The chemical problem at this site on a bacterial type II toxin-antitoxin death-on-curing family toxin was how to cover nonpolar helix surfaces while accommodating the acidic and basic side chains around them. All structures and binding outcomes here came from a prediction model, and none was measured experimentally.

Target: MRVSREWRYLEIGDFLLIAEAVTGIPAEVLGESDRVVSQADSALHVPQSGFAGTEVYPGFEDKAAILCARLIQNHPLPDGNKRTAFLCMIEFIERNGFRLRSRPGDSPSSIADVLVGLAAHTMSEQDFIVWVTGRIRED

Starting nanobody: DVQLVESGGGVVQPGGSLRLSCVASGYSGGFSFAGWYRQAPGKEREKVAHIYSQFIIEYADSAKGRFTISRDESKNTVYLQMNSLRPEDTAAYYCRAIYVQLLRTYWGQGTLVTVSS

Modelled complex:
């Protein structure tokens, strides 16, 4: 599974539409900001990062988690970054034939706390990878 | 081609209830996100409720505690259950569906809700 060949990655158009859905700012307007596009596009490519033919994030679950974490960290939007990043991760998971499932104890507030922790660096990227890995299921 | 068809609007007395439905068709993959918006005469269209995933559901302050958005993926349908309706809820209600895989947002034509004695 983790070494399956070509995953269907998000591109800037996907991000801008999801960001529009969250913020209410038209995708065309968001796309006119060099900062928004540059910061988002940088994060969108992190899951494909590699060196000398070796991927930094070879596992699918790792890729999904790092996409969300780096979108939050890069903070491309003036507001709505956590929600937008999480929805981008869900879209990446779903377009590739999987789903994110809640576990016992999950609630909207506990999930919000995880995302706040990523933004505040009180939750590491590795801890978030574990969190996501425990919740991905085949569709 | 994607179509959104709203239903369930009507005239009700204050304190009454209505359930709005929005059926999406025209794309086999289904919508990614959906929501309900409303526009009263002379006002800007405003978000009432939006469902992005089972993890992220948003309500306008005016809707919290009275309205419930839900989704039936098998029927490509999104619902708005409206309870304890007030005259200020009178508006045209519009379904919005977002299809990320199509890079498209679609709107329904609207269903009218009138709350009056």
């Amino acid at each position: 599974m983790r070494v399956s060949r070509e995953w269907r990655y998000l591109e800037i158009g996907d991000f801008l539409l999801i960001a529009e859905a969250v913020t209410g700012i038209p995708a065309e307007v968001l796309g006119e900001s060099d900062r928004v596009v540059s910061q988002a596009d940088s994060a969108l490519h992190v899951p494909q990062s590699g060196f000398a033919g070796t991927e930094v994030y070879p596992g699918f679950e790792d890729k999904a988690a790092i996409l969300c974490a780096r979108l939050i960290q890069n903070h491309p939007l003036p507001d709505g970054n956590k929600r937008t990043a999480f929805l981008c991760m869900i879209e990446f998971i779903e377009r590739n034939g999987f789903r994110l499932r809640s576990r016992p104890g999950d609630s909207p507030s506990s999930i919000a706390d995880v995302l706040v922790g990523l933004a505040a660096h009180t939750m590491s990227e590795q801890d978030f990878i574990v969190w996501v890995t425990g919740r991905i299921r085949e569709d | 081609d994607v179509q959104l068809v709203e239903s369930g609007g009507g005239v009700v007395q204050p304190g009454g209830s209505l359930r709005l439905s929005c059926v999406a068709s025209g794309y086999s993959g289904g919508f990614s996100f959906a929501g309900w918006y409303r526009q009263a005469p002379g006002k800007e269209r405003e978000k009432v409720a939006h469902i992005y995933s089972q993890f992220i559901i948003e309500y306008a302050d005016s809707a919290k505690g009275r309205f419930t958005i839900s989704r039936d993926e098998s029927k490509n349908t999104v619902y708005l259950q409206m309870n304890s309706l007030r005259p200020e809820d009178t508006a045209a209600y519009y379904c919005r569906a977002i299809y990320v895989q199509l890079l498209r947002t679609y709107w329904g034509q609207g269903t009218l809700v009138t709350v009056s004695s």

Numbering is sequential along each chain, not an antibody scheme. All mutations were in the binder, and each mutant was compared with the template, meaning the best design up to then.

## F33I/L103I

In the starting binder, F33 in CDR1 lay against target I18, A21 and L87, and L103 in CDR3 against target G13 and D14. The predicted effect was strongly negative. I33 kept only A21 and I103 only G13, although binder Q101 gained a hydrogen bond to target R8. Beta-branched isoleucine probably fitted one or both spots poorly.

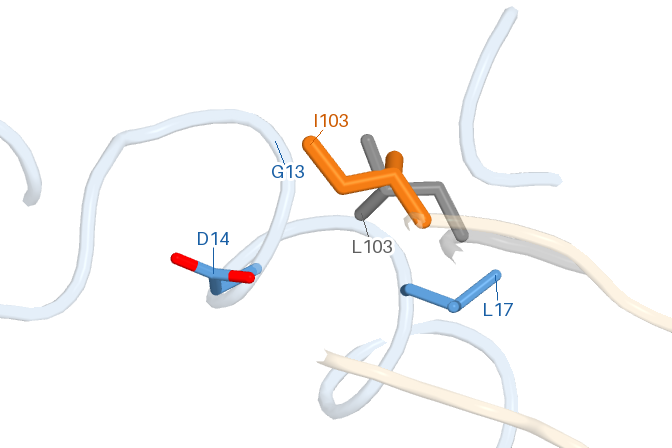
L103I beside target G13, D14 and L17, with the old side chain gray, the new one orange and target residues blue. The close-ups each come from a single predicted structure, whose polar contacts are dashed; the text goes by what most predictions agree on, which may be fewer bonds.

## R104K

R104 in CDR3 only grazed target L17. The modelled interaction was essentially unchanged, and the template stayed. Lysine grazed the same residue and preserved the charge.

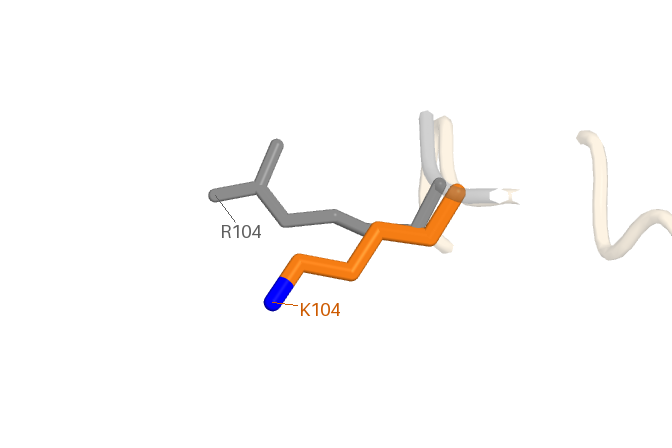
R104K, with no target residue close enough to draw.

## G30R/Q101R

G30 in CDR1 had no stable contact, while Q101 in CDR3 brushed target E91 and R95. This mutant was expected to be a stronger binder and became the template. R30 formed a salt bridge with target D139, despite sitting near target R99, and R101 came close to the like charge of target R8. The bridge plausibly outweighed the repulsion, but neither mutation was tested alone.

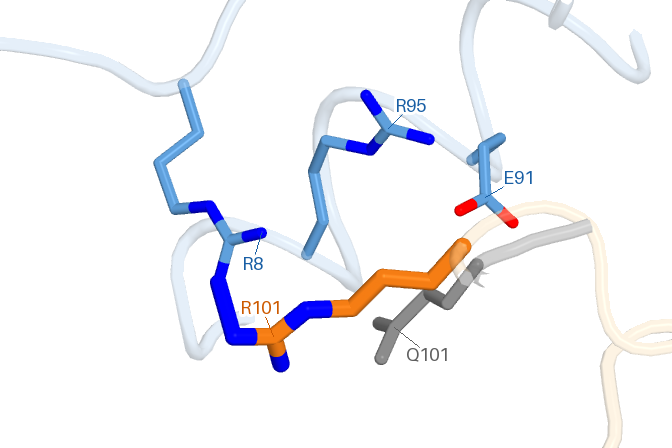
Q101R with target R8, E91 and R95.

## Y52S/S53K

In CDR2, Y52 hydrogen-bonded to the backbone of target A21 and rested on A21 and L87, while S53 lightly touched target L87 and I90. The modelled interaction got much weaker. No reliable binding pose emerged, so new contacts could not be read. Removing the ring, putting a charge beside nonpolar residues, or both may have been responsible.

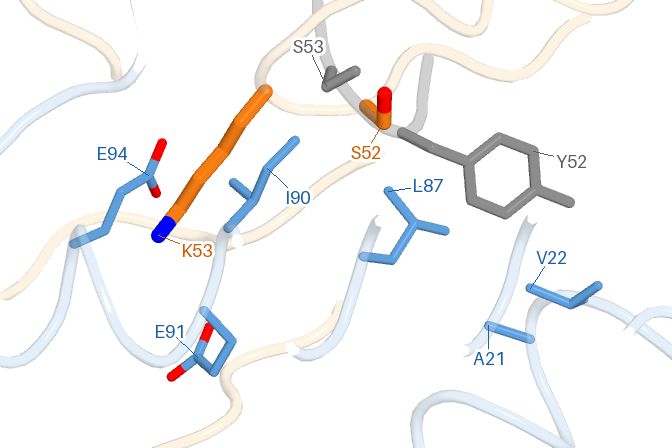
Y52S/S53K laid onto the earlier design's pose, with target A21, V22, L87, I90, E91 and E94.

## Y52L

Here only the tyrosine changed, with its hydrogen bond to target A21 and its packing against A21 and L87. The predicted effect was strongly positive, and L52 joined R30 and R101 in the template. Leucine nestled against target A21, V22 and L87. Binder F55 shifted from target L100 and R101 to D106 and S107, and binder R30 gained packing on target R99. The hydrogen bond was evidently dispensable, perhaps because a compact aliphatic group suited this nonpolar patch better.

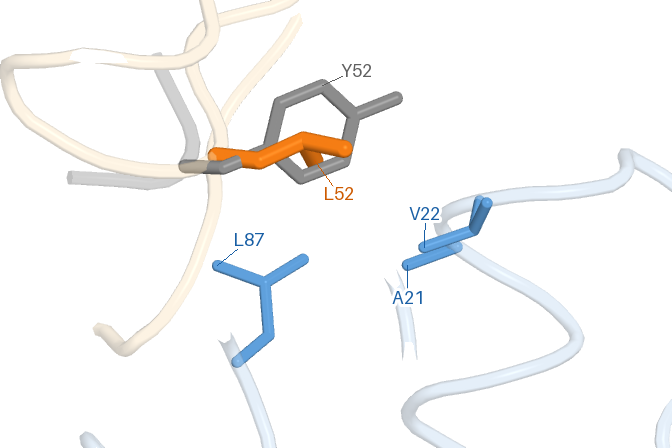
Y52L with target A21, V22 and L87.

## S32R/L52N

S32 in CDR1 skimmed target E91, and L52 covered target A21, V22 and L87. A much weaker binder was predicted. R32 made a salt bridge with target E94, but N52 retained only L87, and binder F33 lost target I18. A polar amide on the hydrophobic patch was a likely cost, though the arginine could have contributed.

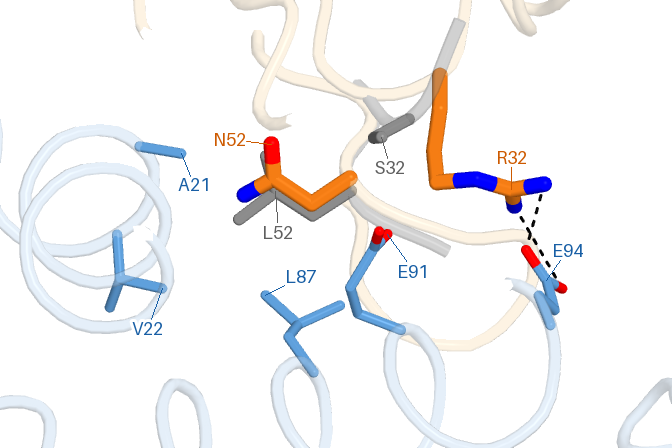
S32R/L52N with target A21, V22, L87, E91 and E94.

## S32P/L103I

S32 was in marginal contact with target E91, while L103 sat on target G13 and D14. With this pair, the modelled interaction weakened sharply. P32 found no steady partner, I103 only brushed target D14 and L17, and binder F55 lost target D106 and S107. Proline may have distorted CDR1, while isoleucine again seemed a poor stand-in for leucine.

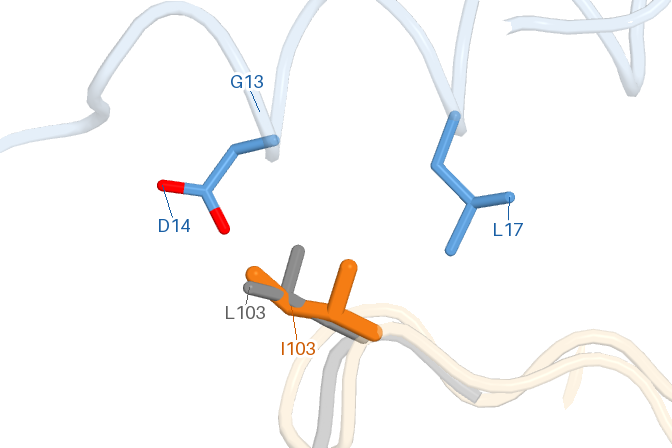
L103I with target G13, D14 and L17.

## S53V/I56Q

In this template, S53 skirted target F86, L87 and I90, and its CDR2 neighbour I56 leaned on target R83 and L87. The predicted effect was large and negative. The binder could not be placed with confidence, so crowding at 53 and lost hydrophobic contact at 56 remained guesses.

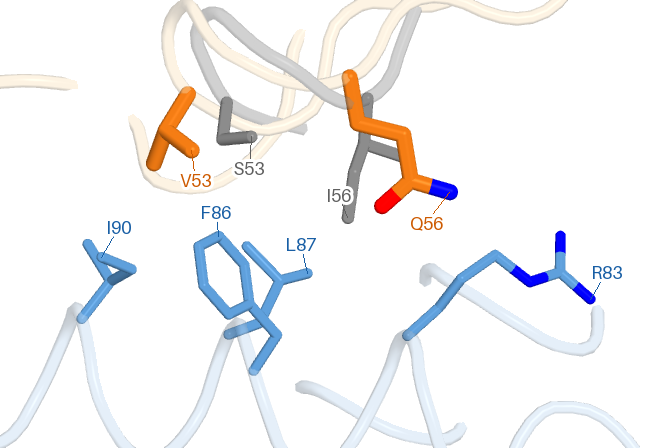
S53V/I56Q with target R83, F86, L87 and I90.

## S53L

The same serine, at the edge of target F86, L87 and I90, was now replaced alone. This mutant was expected to bind far more weakly. L53 did pack against L87 and I90, and binder R101 gained a salt bridge to target E91 and a hydrogen bond to the backbone of E94. However, binder F33 lost target I18 and L87. The added bulk probably displaced packing that was worth more than the new contacts.

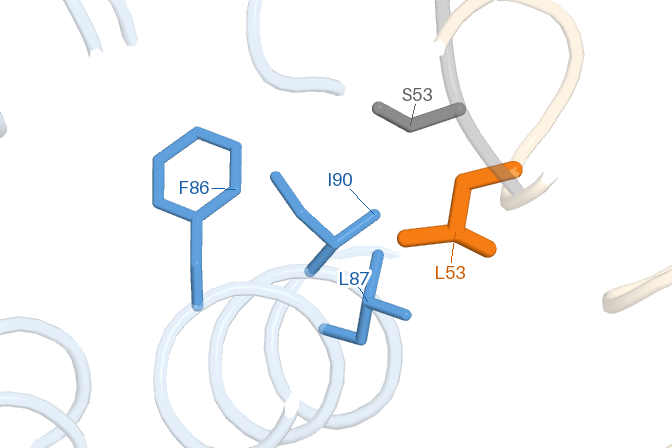
S53L with target F86, L87 and I90.

## S32D/R96K

S32 lay just within reach of target E91, and R96 in CDR3 formed a salt bridge with target E20. The modelled interaction became far weaker. K96 kept that bridge, but D32 put a negative charge beside E91, and binder R30 lost its bridge to target D139. Repulsion was a plausible cause, though it could not explain the other mutants at 32.

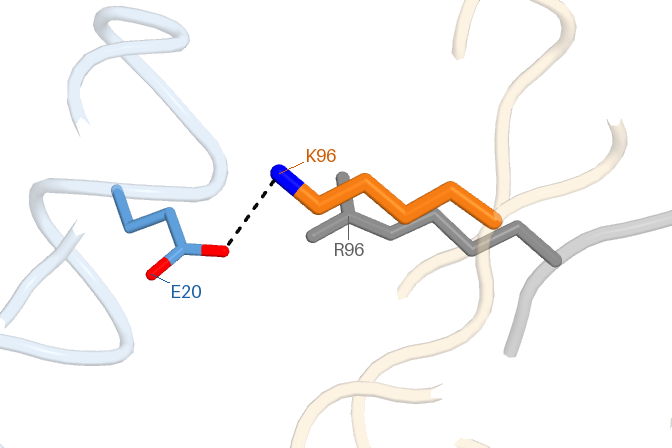
R96K with target E20.

## T105S

T105 in CDR3 made glancing contact with target L17 and E20. The predicted effect was about neutral, and the template kept threonine. Serine had no persistent contact, suggesting that this position contributed little.

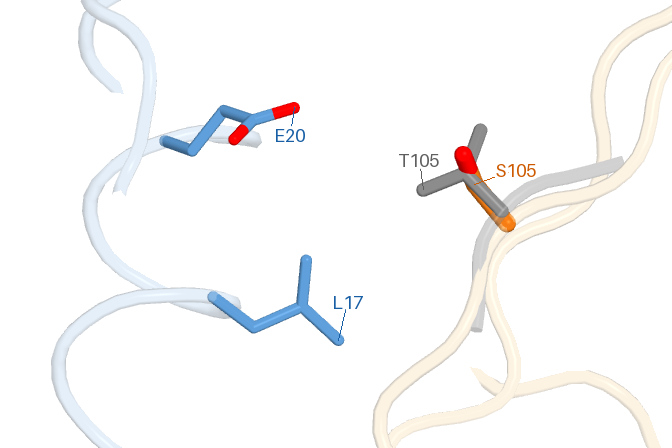
T105S with target L17 and E20.

## F33L/F55R

F33 covered target I18, A21 and L87, while F55 in CDR2 lay along target S102, D106, S107, P108 and I111. Predicted binding fell steeply. The binder adopted a different pose, with L33 on target L17 and R55 lacking any stable contact. One or both rings probably helped to set the original orientation.

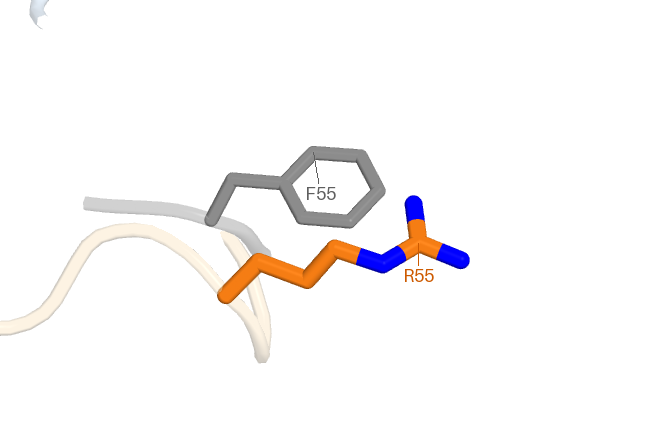
F55R with the old binder laid onto the new pose and no target residue close enough to draw.

## F55L/I56L

F55 touched target S102, D106, S107, P108 and I111, and I56 touched target R83 and L87. The result was a much weaker modelled interaction. L56 kept the same partners, whereas L55 held only P108 and I111. That pointed to the loss of the broad ring, although the pair did not isolate it.

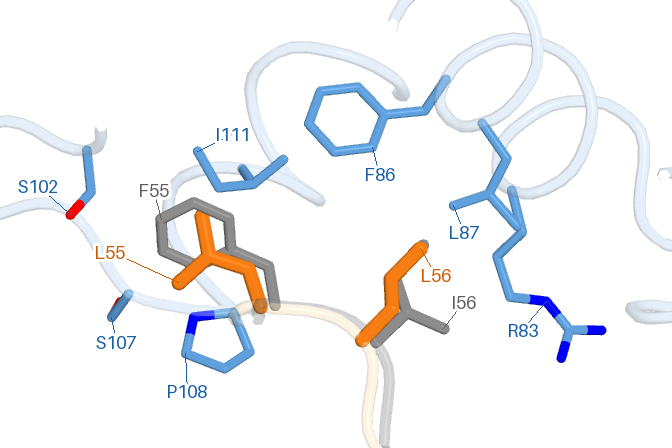
F55L/I56L with target R83, F86, L87, S102, S107, P108 and I111.

## E58R/L103R

E58 in CDR2 formed a salt bridge with target R83, and L103 rested on target G13 and D14. The predicted effect was negative. R58 now faced a like charge in R83, while R103 kept G13 and bridged to target E11 and D14. Those gains apparently did not make up for the charge reversal at 58.

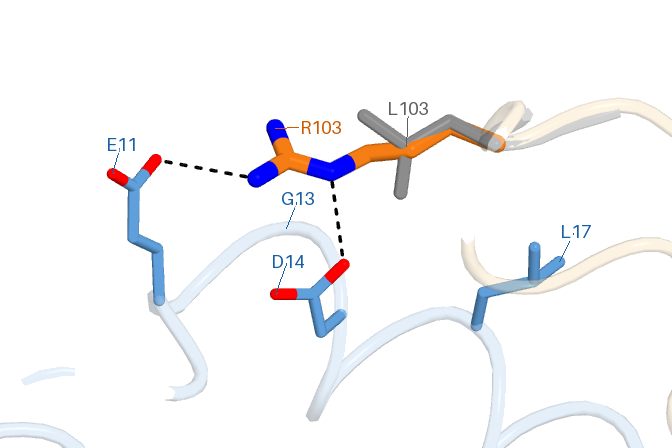
L103R with target E11, G13, D14 and L17.

## F33L/I56W

F33 contacted target I18, A21 and L87, and I56 contacted target R83 and L87. This mutant was expected to be a much weaker binder. L33 kept only L87, while W56 held R83 and traded L87 for target F86 and L115. Binder L52 also lost target A21. Shrinking one side chain and enlarging another may have shifted the binder on the helices.

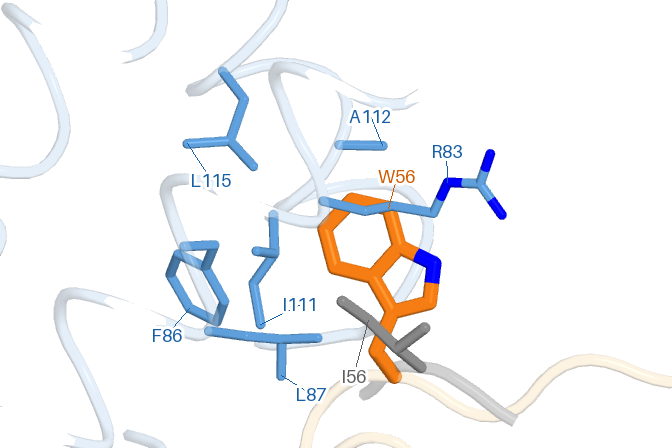
I56W with target R83, F86, L87, I111, A112 and L115.

## The final design and the target's preferences

The best design was G30R/Y52L/Q101R, which had a confidently modelled interface and was predicted to bind far more strongly than the start.

Final sequence: DVQLVESGGGVVQPGGSLRLSCVASGYSGRFSFAGWYRQAPGKEREKVAHILSQFIIEYADSAKGRFTISRDESKNTVYLQMNSLRPEDTAAYYCRAIYVRLLRTYWGQGTLVTVSS

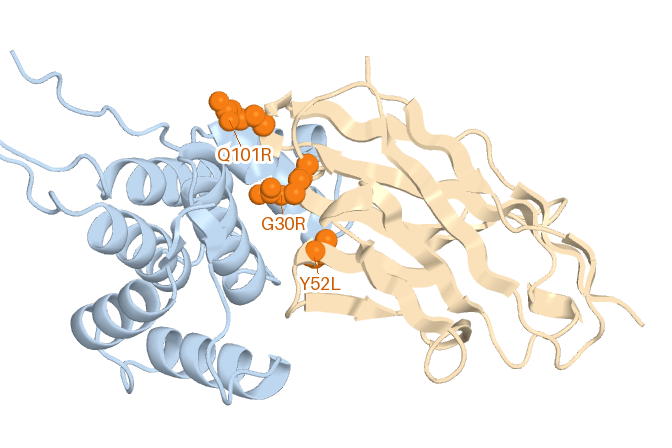
The whole final complex, with the target pale blue, the binder pale orange and the side chains of G30R/Y52L/Q101R as orange spheres.

The predictions favored a closely fitted hydrophobic centre: binder F33 and L52 over the target patch around A21 and L87, I56 beside them, and F55 along the target loop leading into P108. The clearest evidence was for leucine over tyrosine at 52. Support for phenylalanine at 33 and 55, isoleucine at 56 and leucine at 103 came only from paired mutations. Binder I98 and V100 added packing but were never varied.

Around that centre, the favored design paired opposite charges: binder E58, E73, R96 and R30 with target R83, R99, E20 and D139, respectively. Conservative changes at binder 104 and 105 made little difference. The predictions favored keeping the small serines at binder 32 and 53, and avoiding polar replacements in the hydrophobic centre, a positive charge facing target R83, and bulk that gained contacts at the expense of existing packing.